# Minibinder recognition of an archaeal enoyl reductase domain

The target was an enoyl reductase (ER) domain-containing protein from a Candidatus Thalassarchaeaceae archaeon.

Target sequence: MPDSISFDQAAAIPVTYGTAYHMLVHLGNLTGGETVLIHHAAGGVGTAVAQICEAYGASLVVGTASSPKREFVESMGVRFVDREAEDFVDVCKEMTGGKGVHHAIDPVGGSHVMRSYKALRRGGKLYFFGASAAVKGDKKSTLTALRMWASTPRFDPLKMMSSNKAVFGVHMGLLDDESVFRGHLEALSGMLLKGQIDPVIDSVWRFERVAEAQKHIHDRKNRGKVLLDFS

Starting binder: SKKFLFSLLSDALSSDDDDGSSSSSRFFAIAIIFNMLIILVKTYRKDPDKAKEFYEEMEEAAEKFDSKIADFFLDILKKFFKELFS

Co-folded model of the target and the binder:
């Protein structure tokens, strides 16, 4: 039995791969030869992106992270960008002959999102999936939320038309379409069997998410077979 | 914690697709199922006999439910069986 895996570790991995698949394949129609920018490249979603990109034949993955993560990021075949020493927009342009990338995935949010948008080629797609800059406080701070709202760019449809760029907002927990989730599971399970993805056990999805699921079940009714223990 | 994981699997498999359950609950159920499949594959790489035991436990658990998600999971498990144990 796989006794070395805790529930918290086990629950965190599918969210990252589901999110990456949803953005690049379901929304993005990733095809061979395309180029991808991913921030937090050493994280769970970044790892999933790198593996999915390899499986779909992406020609370039540019990944930002802090300098201690260089070797790990490069081990995935990703062009490392030190987010404190380099300008990822410049790197993306340089690596693509001046055009920019086909896909840019931004978990950071706020004003950072516009820089990711600028890294796109004409016809490119931006995916905004989270607001790690805003949620670092972890409290419902009205001031923090207002600052995130104020710094988040507003996209003008006419300007987007002129460059054929797309912007997607993504929140997997708020996507109300089970058939989409089932399709993702079927595709990801196939990739898993082929060895195209190799999820790393990760404790990122922890007590907060487990507690949210437990509270949701309790609040909705006495369905009432499973209560998750706090660890 | 194998008991805990199977408890969560049972809750996920008892969900009724047609009753308007919240999207968070359904997403979480799919996440649990995928995680069980990851554990199956990683177990197979180390000890195929233990992986087969784990597979049989999941199949038995899923067969107890009459839901669309349980049927879907069983279909996936059949594909895994064919690839890993045939």
């Amino acid at each position: 039995m796989p006794d070395s895996i805790s529930f918290d570790q086990a629950a965190a991995i599918p969210v990252t791969y589901g999110t990456a698949y949803h953005m690049l394949v379901h929304l993005g129609n990733l095809t061979g030869g395309e180029t991808v920018l991913i921030h937090h490249a050493a994280g769970g979603v970044g790892t999933a992106v790198a593996q999915i990109c390899e499986a779909y034949g992406a020609s370039l993955v540019v990944g930002t992270a802090s300098s201690p993560k260089r070797e790990f990021v490069e081990s995935m075949g990703v062009r490392f960008v030190d987010r404190e020493a380099e300008d990822f927009v410049d790197v993306c342009k340089e690596m693509t002959g001046g055009k920019g990338v086909h896909h840019a995935i931004d978990p950071v949010g706020g004003s950072h999102v516009m820089r990711s948008y600028k890294a796109l080629r004409r016809g490119g797609k931006l995916y905004f999936f989270g607001a790690s800059a805003a949620v670092k406080g972890d409290k419902k701070s009205t001031l923090t939320a207002l600052r995130m709202w104020a710094s988040t760019p507003r996209f003008d449809p006419l300007k987007m038309m002129s460059s054929n760029k797309a912007v997607f907002g993504v929140h997997m927990g708020l996507l109300d379409d089970e058939s989409v989730f089932r399709g993702h599971l079927e595709a990801l399970s196939g990739m898993l069997l082929k060895g195209q993805i190799d999820p790393v056990i990760d404790s990122v999805w922890r007590f907060e998410r487990v507690a949210e699921a437990q509270k949701h079940i309790h609040d909705r009714k006495n369905r009432g077979k499973v209560l998750l223990d706090f660890s | 914690s194998k008991k805990f994981l199977f408890s969560l699997l049972s809750d996920a498999l008892s969900s009724d697709d047609d009753d308007g359950s919240s999207s968070s609950s359904r997403f979480f159920a799919i996440a649990i199922i995928f995680n069980m499949l990851i554990i199956l594959v990683k177990t197979y790489r180390k000890d195929p006999d233990k992986a087969k035991e784990f597979y049989e436990e999941m199949e038995e658990a899923a067969e107890k439910f009459d839901s669309k998600i349980a049927d879907f999971f069983l279909d996936i498990l059949k594909k895994f069986f064919k690839e890993l144990f045939s």

All structures and outcomes described here were computed by structure prediction, and no binding was measured.

## The nonpolar face of helix 2

The first mutant was F4S/F34K. Binder F4, in helix 1, had no consistent partner, while F34, in helix 2, rested against target P14, L185 and L188. The predicted loss was large. The mutant could not be placed reliably on the target. Burying a lysine among nonpolar side chains is costly, which makes F34K the likelier cause.

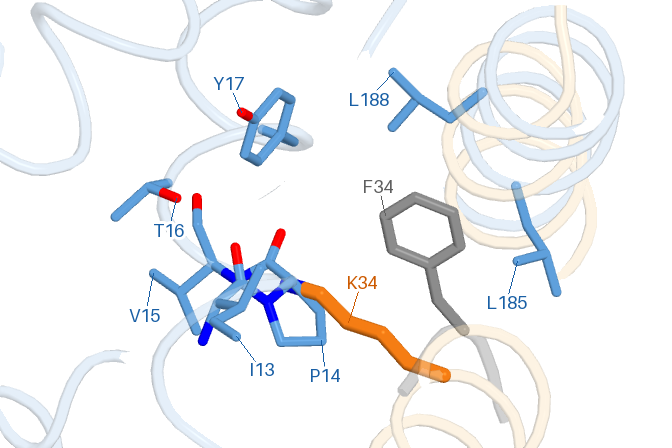
F34K is superimposed on the starting pose near target P14, L185 and L188, with the old side chain gray, the new one orange and target residues blue. Only one of the repeated predictions is pictured each time, with dashes for its possible hydrogen bonds; the text follows the consensus of the predictions, so the two can differ.

F34E/I69F changed the same phenylalanine along with I69 in helix 4, which grazed target E178 and R182. It came out behind the starting design in the prediction. The binder moved, and E34 formed hydrogen bonds to target T16 and Y17 and a salt bridge to K225, while F69 found no lasting partner. These polar bonds apparently did not repay the lost nonpolar contact.

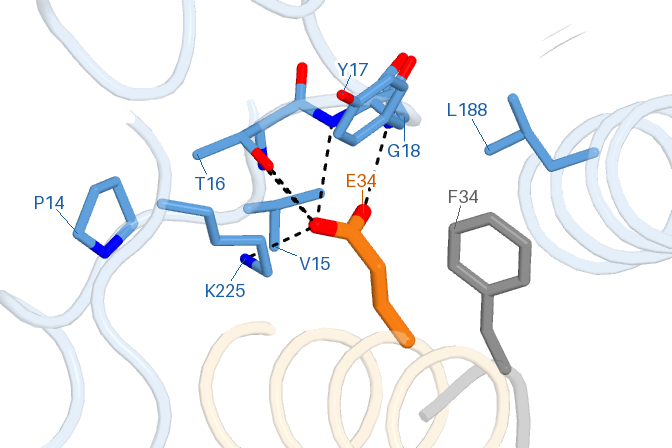
F34E is shown with target V15, T16, Y17 and K225.

F4I/F54Y replaced two binder residues, in helices 1 and 3, that lacked regular target contacts. The modelled interaction was essentially unchanged. I4 reached target E212 and Y54 stayed unengaged, suggesting that neither position mattered much. The starting design remained the incumbent, the best so far.

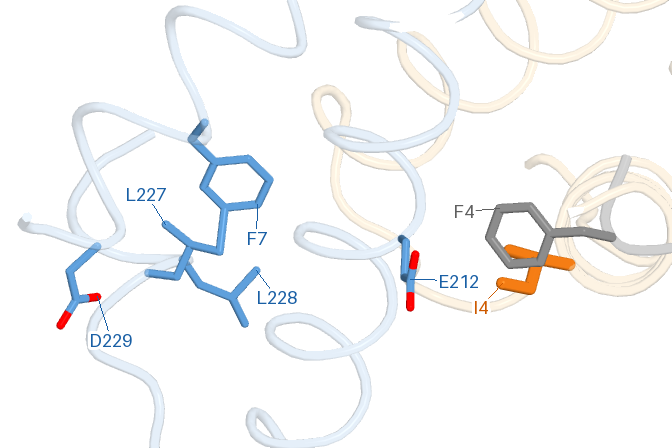
F4I is shown with target F7 and E212.

L37F/I38Y enlarged two neighbours in helix 2: L37 skimmed target L185, S189 and L192, and I38 lay against P199. The modelled interaction became much weaker. F37 met target L185, and Y38 met L192 and P199, but binder S23, S24 and K42 lost their hydrogen bonds to the target backbone. The two rings may have been too bulky for the helix to seat closely.

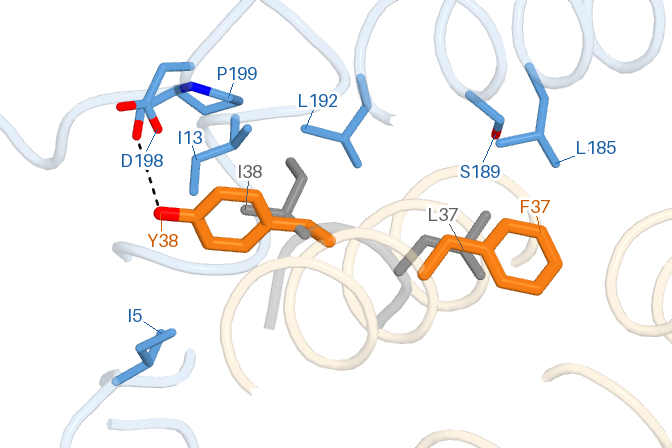
L37F and I38Y are shown with target L185, L192 and P199.

## The start of helix 2 and nearby positions

In S23K/F27I, the outgoing serine had touched target D176 and hydrogen-bonded to the backbone of G173, and the phenylalanine had contacted V15, M172 and F181. This mutant came out ahead in the prediction and became the incumbent. The binder resettled with K23 against target D176, I27 against E178 and F181, and I30 newly touching R182. Lysine plausibly suited this acidic stretch, and isoleucine may have eased the fit, but their contributions were not separated.

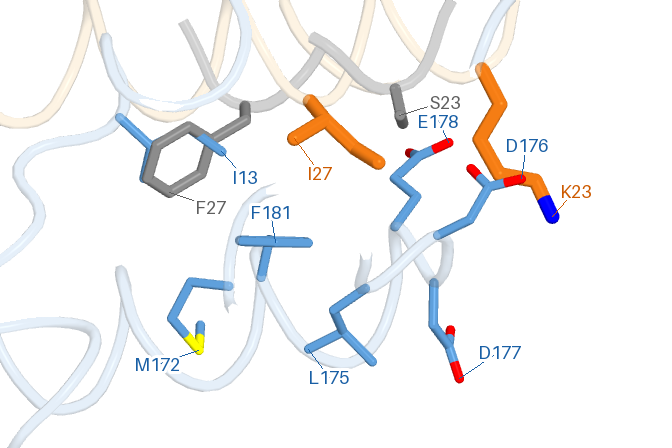
S23K and F27I are shown with target D176, E178 and F181.

A31K/L37I altered an alanine facing target P14 and the leucine that skimmed L185, S189 and L192. A predicted loss followed. K31 only brushed target P14 and F181, I37 no longer reached L185, and binder K79 lost its salt bridge to target E186. Either a charge beside nonpolar residues or the branched isoleucine could have disturbed the fit.

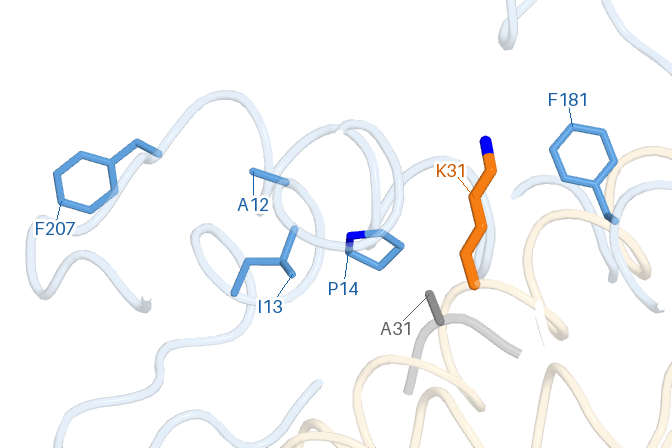
A31K is shown with target P14 and F181.

R26Q/F34L replaced an arginine salt-bridged to target E178 and the ring lying on P14, L185 and L188. The modelled interaction weakened. In a shifted arrangement, L34 kept all three partners, while Q26 still touched E178 but could not pair charges with it. The missing salt bridge was a plausible cause, although the smaller leucine could also have contributed.

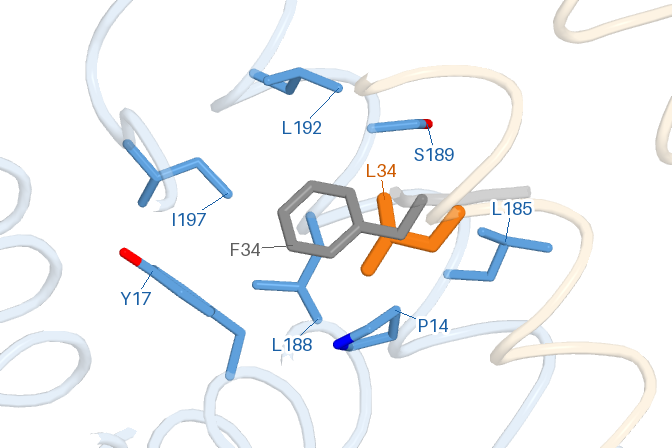
F34L is shown with target P14, L185 and L188.

I33R/F72Y changed two binder residues that shared target L185, with F72 also touching R182 and E186. The prediction put it behind the incumbent. Y72 hydrogen-bonded to target E186, but R33 sat near the similarly charged R182, and binder positions 33, 72 and 76 all left L185. Repulsion and poorer coverage of that leucine probably outweighed the new bond.

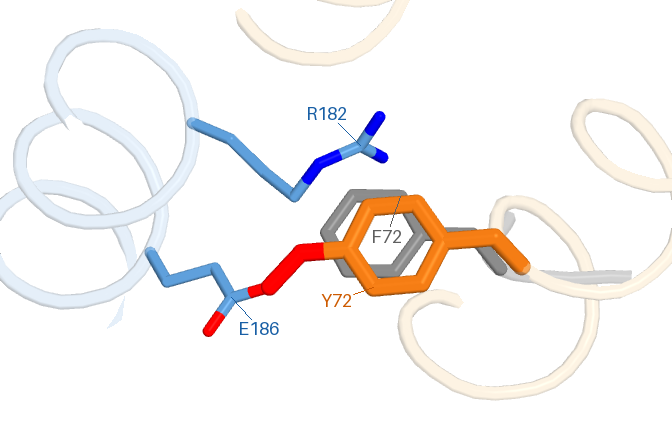
F72Y is shown with target R182 and E186, with the old binder superimposed on the new pose.

## The middle of helix 2 and the face of helix 4

N35F/I69F replaced an asparagine touching target P14 and F207 and an isoleucine touching E178 and R182. The result was a predicted gain, and this mutant became the incumbent. As the binder shifted, F35 lodged among target I5, A10, P14 and I201, whereas F69 made only glancing contact. Filling a nonpolar patch with a ring was the likelier benefit, though N35F was never tested alone.

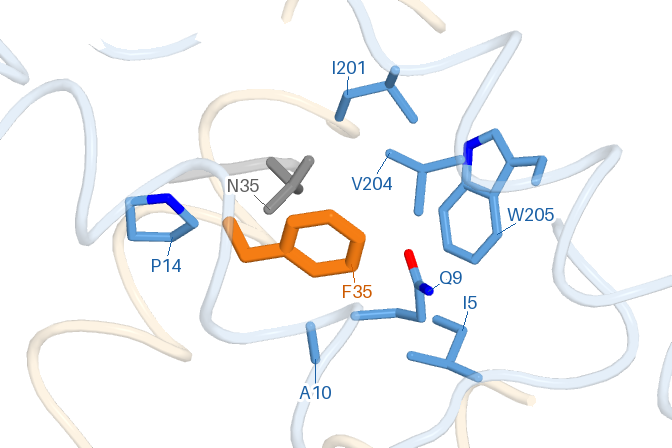
N35F is shown with target I5, A10, P14 and I201.

S21A/D75Y changed a loop serine and a helix 4 aspartate, neither in sustained contact with the target. The modelled interaction got weaker. A21 remained free and Y75 hydrogen-bonded to target E186, but binder K23 and I27 slipped off E178. Contact gained along helix 4 may have come at the expense of helix 2.

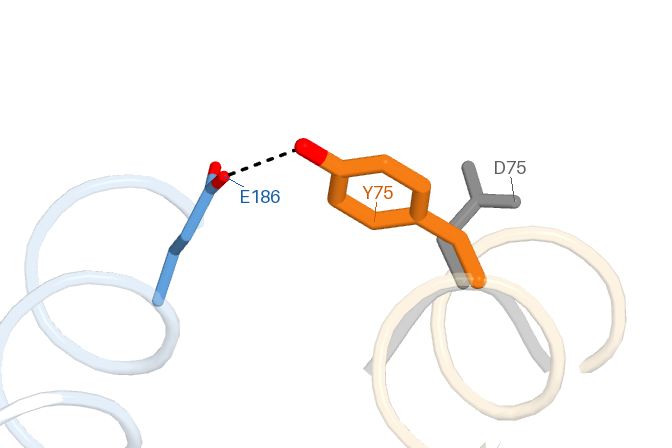
D75Y is shown with target E186, with the old binder superimposed on the new pose.

R26G/F34W took away the arginine paired with target E178 and enlarged a ring that now touched P14, Y17, L185, L188, L192 and I197. It came out far behind in the prediction. W34 added target I13 and S189, but G26 scarcely reached E178, and binder K23 and I27 lost that residue too. Glycine removes the charge and tends to destabilize helices, while tryptophan may have displaced the binder.

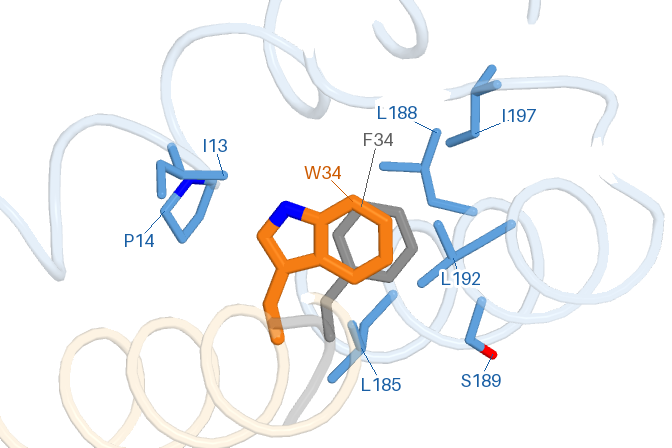
F34W is shown with target I13, P14, L185, L188 and L192.

## Helix 1 and side-chain size along helix 2

K2T/I32V shortened two binder residues, which touched target M1 and A10 respectively. There was no appreciable predicted gain or loss. Both contacts disappeared, so they had probably contributed little.

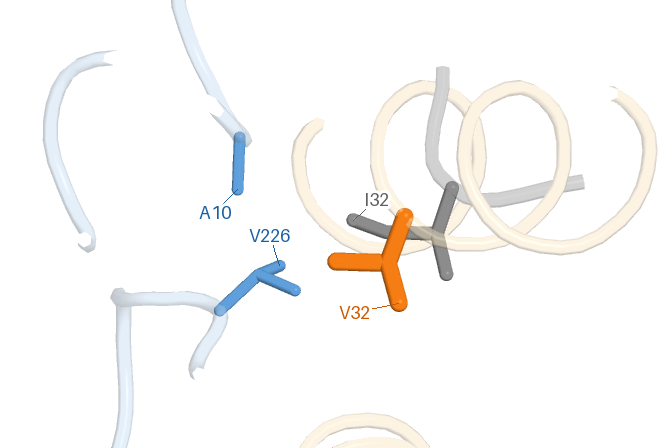
I32V is shown with target A10 and V226.

F4W/A31Y enlarged side chains that only grazed target F7 and P14 respectively. This mutant finished level with the incumbent in the prediction and was not retained. W4 reached target I5 and F7, and Y31 reached P14, V15 and F181. There was evidently room for both rings, but the contacts did not explain why they brought no benefit.

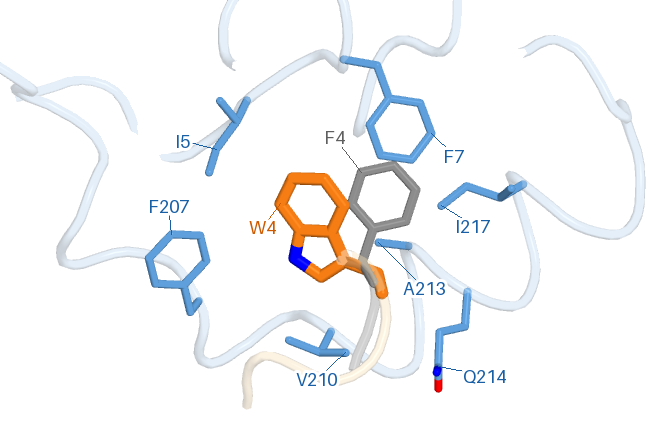
F4W is shown with target I5 and F7, with the old binder superimposed on the new pose.

F34L/I38V trimmed the ring in the patch around target L185 and an isoleucine touching L192, P199 and I201. The modelled interaction held about steady, and the incumbent stayed. L34 retained target P14, L185 and L188, and V38 retained L192 and P199. Smaller nonpolar residues thus seemed adequate, which pointed toward R26Q in the earlier R26Q/F34L loss, although that mutant had a different background.

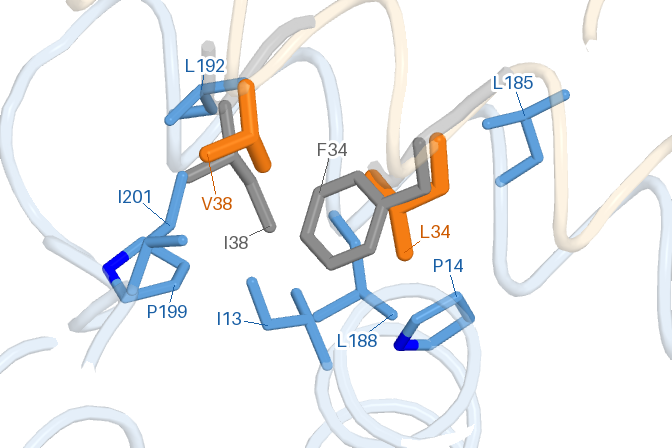
F34L and I38V are shown with target P14, L185, L188, L192 and P199.

## The flanks of the interface

K23G/F80V replaced a lysine by then salt-bridged to target D176 and a helix 4 ring spanning S189, L192 and L193. The outcome was a predicted loss. G23 only brushed target G173 and L175, V80 kept just L193, and the binder moved. Losing the charge pair, the nonpolar cover or both could have accounted for it.

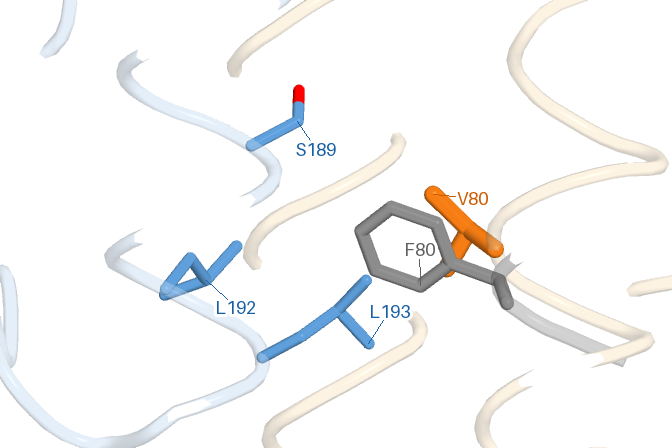
F80V is shown with target S189, L192 and L193.

F4Q/F80M changed that same ring and the helix 1 phenylalanine that grazed target F7. In the prediction it fell behind the incumbent. Q4 hydrogen-bonded to the backbone of target D3, while M80, like valine, reached only L193. Since position 4 had tolerated other changes, reduced coverage at position 80 was the more likely explanation.

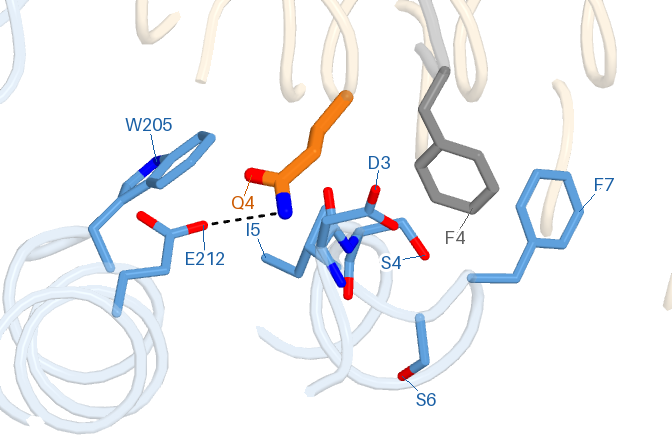
F4Q is shown with target D3, S4 and F7.

L37I/K42E paired a change to the lightly engaged leucine with a charge reversal. Binder K42 had formed a salt bridge with target D198, hydrogen-bonded to the backbone of P199 and touched I201. The modelled interaction weakened sharply. I37 made only slight contact, while E42 lost both polar bonds and sat near the negative D198. Repulsion was the probable main cause, though L37I had also appeared in an earlier predicted loss.

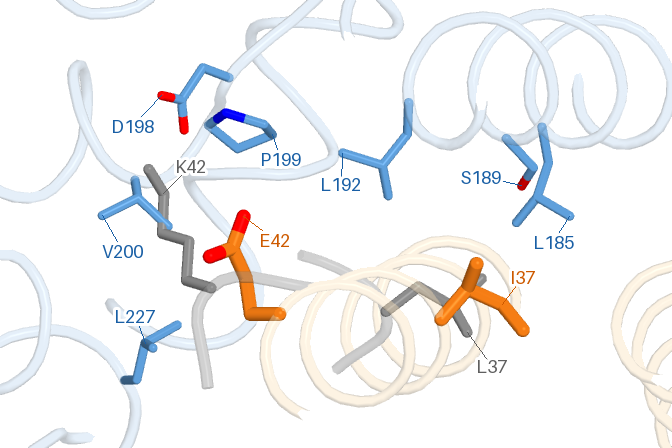
L37I and K42E are shown with target L192, D198, P199 and V200.

F4V/I30D replaced the ring grazing target F7 and an isoleucine nestled against F181, R182 and L185. It produced a predicted loss. V4 had no lasting partner, and D30 formed a salt bridge with target R182, but binder positions 30 and 33 both lost L185. The charge pair probably could not compensate for placing a carboxylate against a largely nonpolar surface.

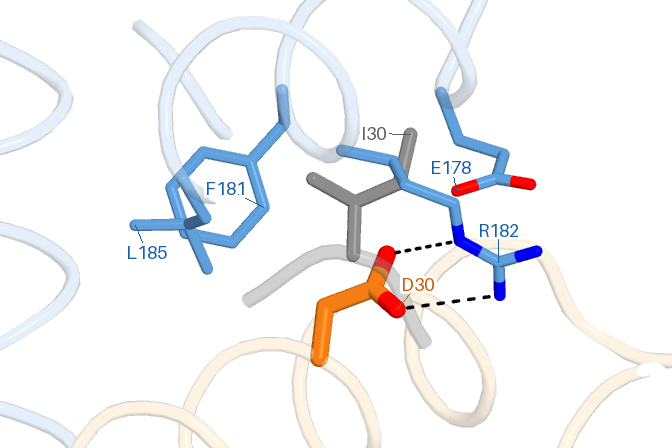
I30D is shown with target F181, R182 and L185.

## What the target wants from a binder

The best design overall carried S23K/F27I/N35F/I69F. It came out far ahead of the starting binder in the prediction, with a confidently modelled interface.

Final binder: SKKFLFSLLSDALSSDDDDGSSKSSRIFAIAIIFFMLIILVKTYRKDPDKAKEFYEEMEEAAEKFDSKFADFFLDILKKFFKELFS

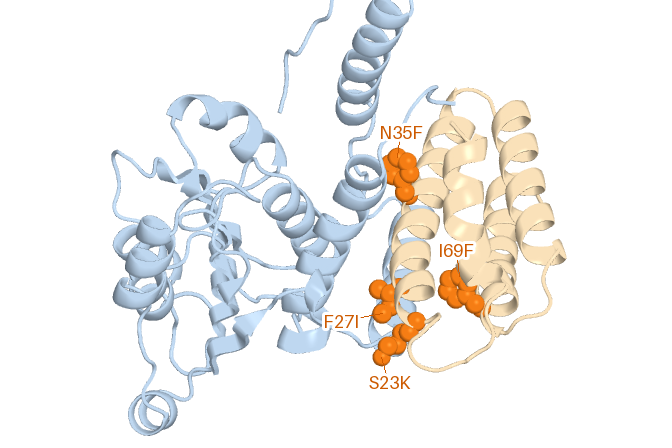
The final complex is shown with the target pale blue, the binder pale orange and side chains that differ from the start as orange spheres.

Because mutations came in pairs, preferences at individual positions remained inferences. The predictions favored a nonpolar face on helix 2, with binder I27 and I30 against target F181, F34 among P14, L185 and L188, F35 among I5, A10, P14 and I201, and I38 near L192 and P199. Leucine at 34 and valine at 38 were tolerated together. Binder I33, F72 and I76 helped cover target L185, and phenylalanine at 80 spanned S189, L192 and L193 as neither valine nor methionine did.

At the flanks, the predictions favored positive side chains: binder K23 and R26 facing target D176 and E178, and K42 and R45 facing D198. They argued against removing or reversing the charges at 23, 26 and 42, introducing charges at 30, 31, 33 or 34, and putting rings at both 37 and 38. Extra contacts alone did not ensure a predicted gain, and new polar bonds were of little help when nonpolar coverage was lost with them.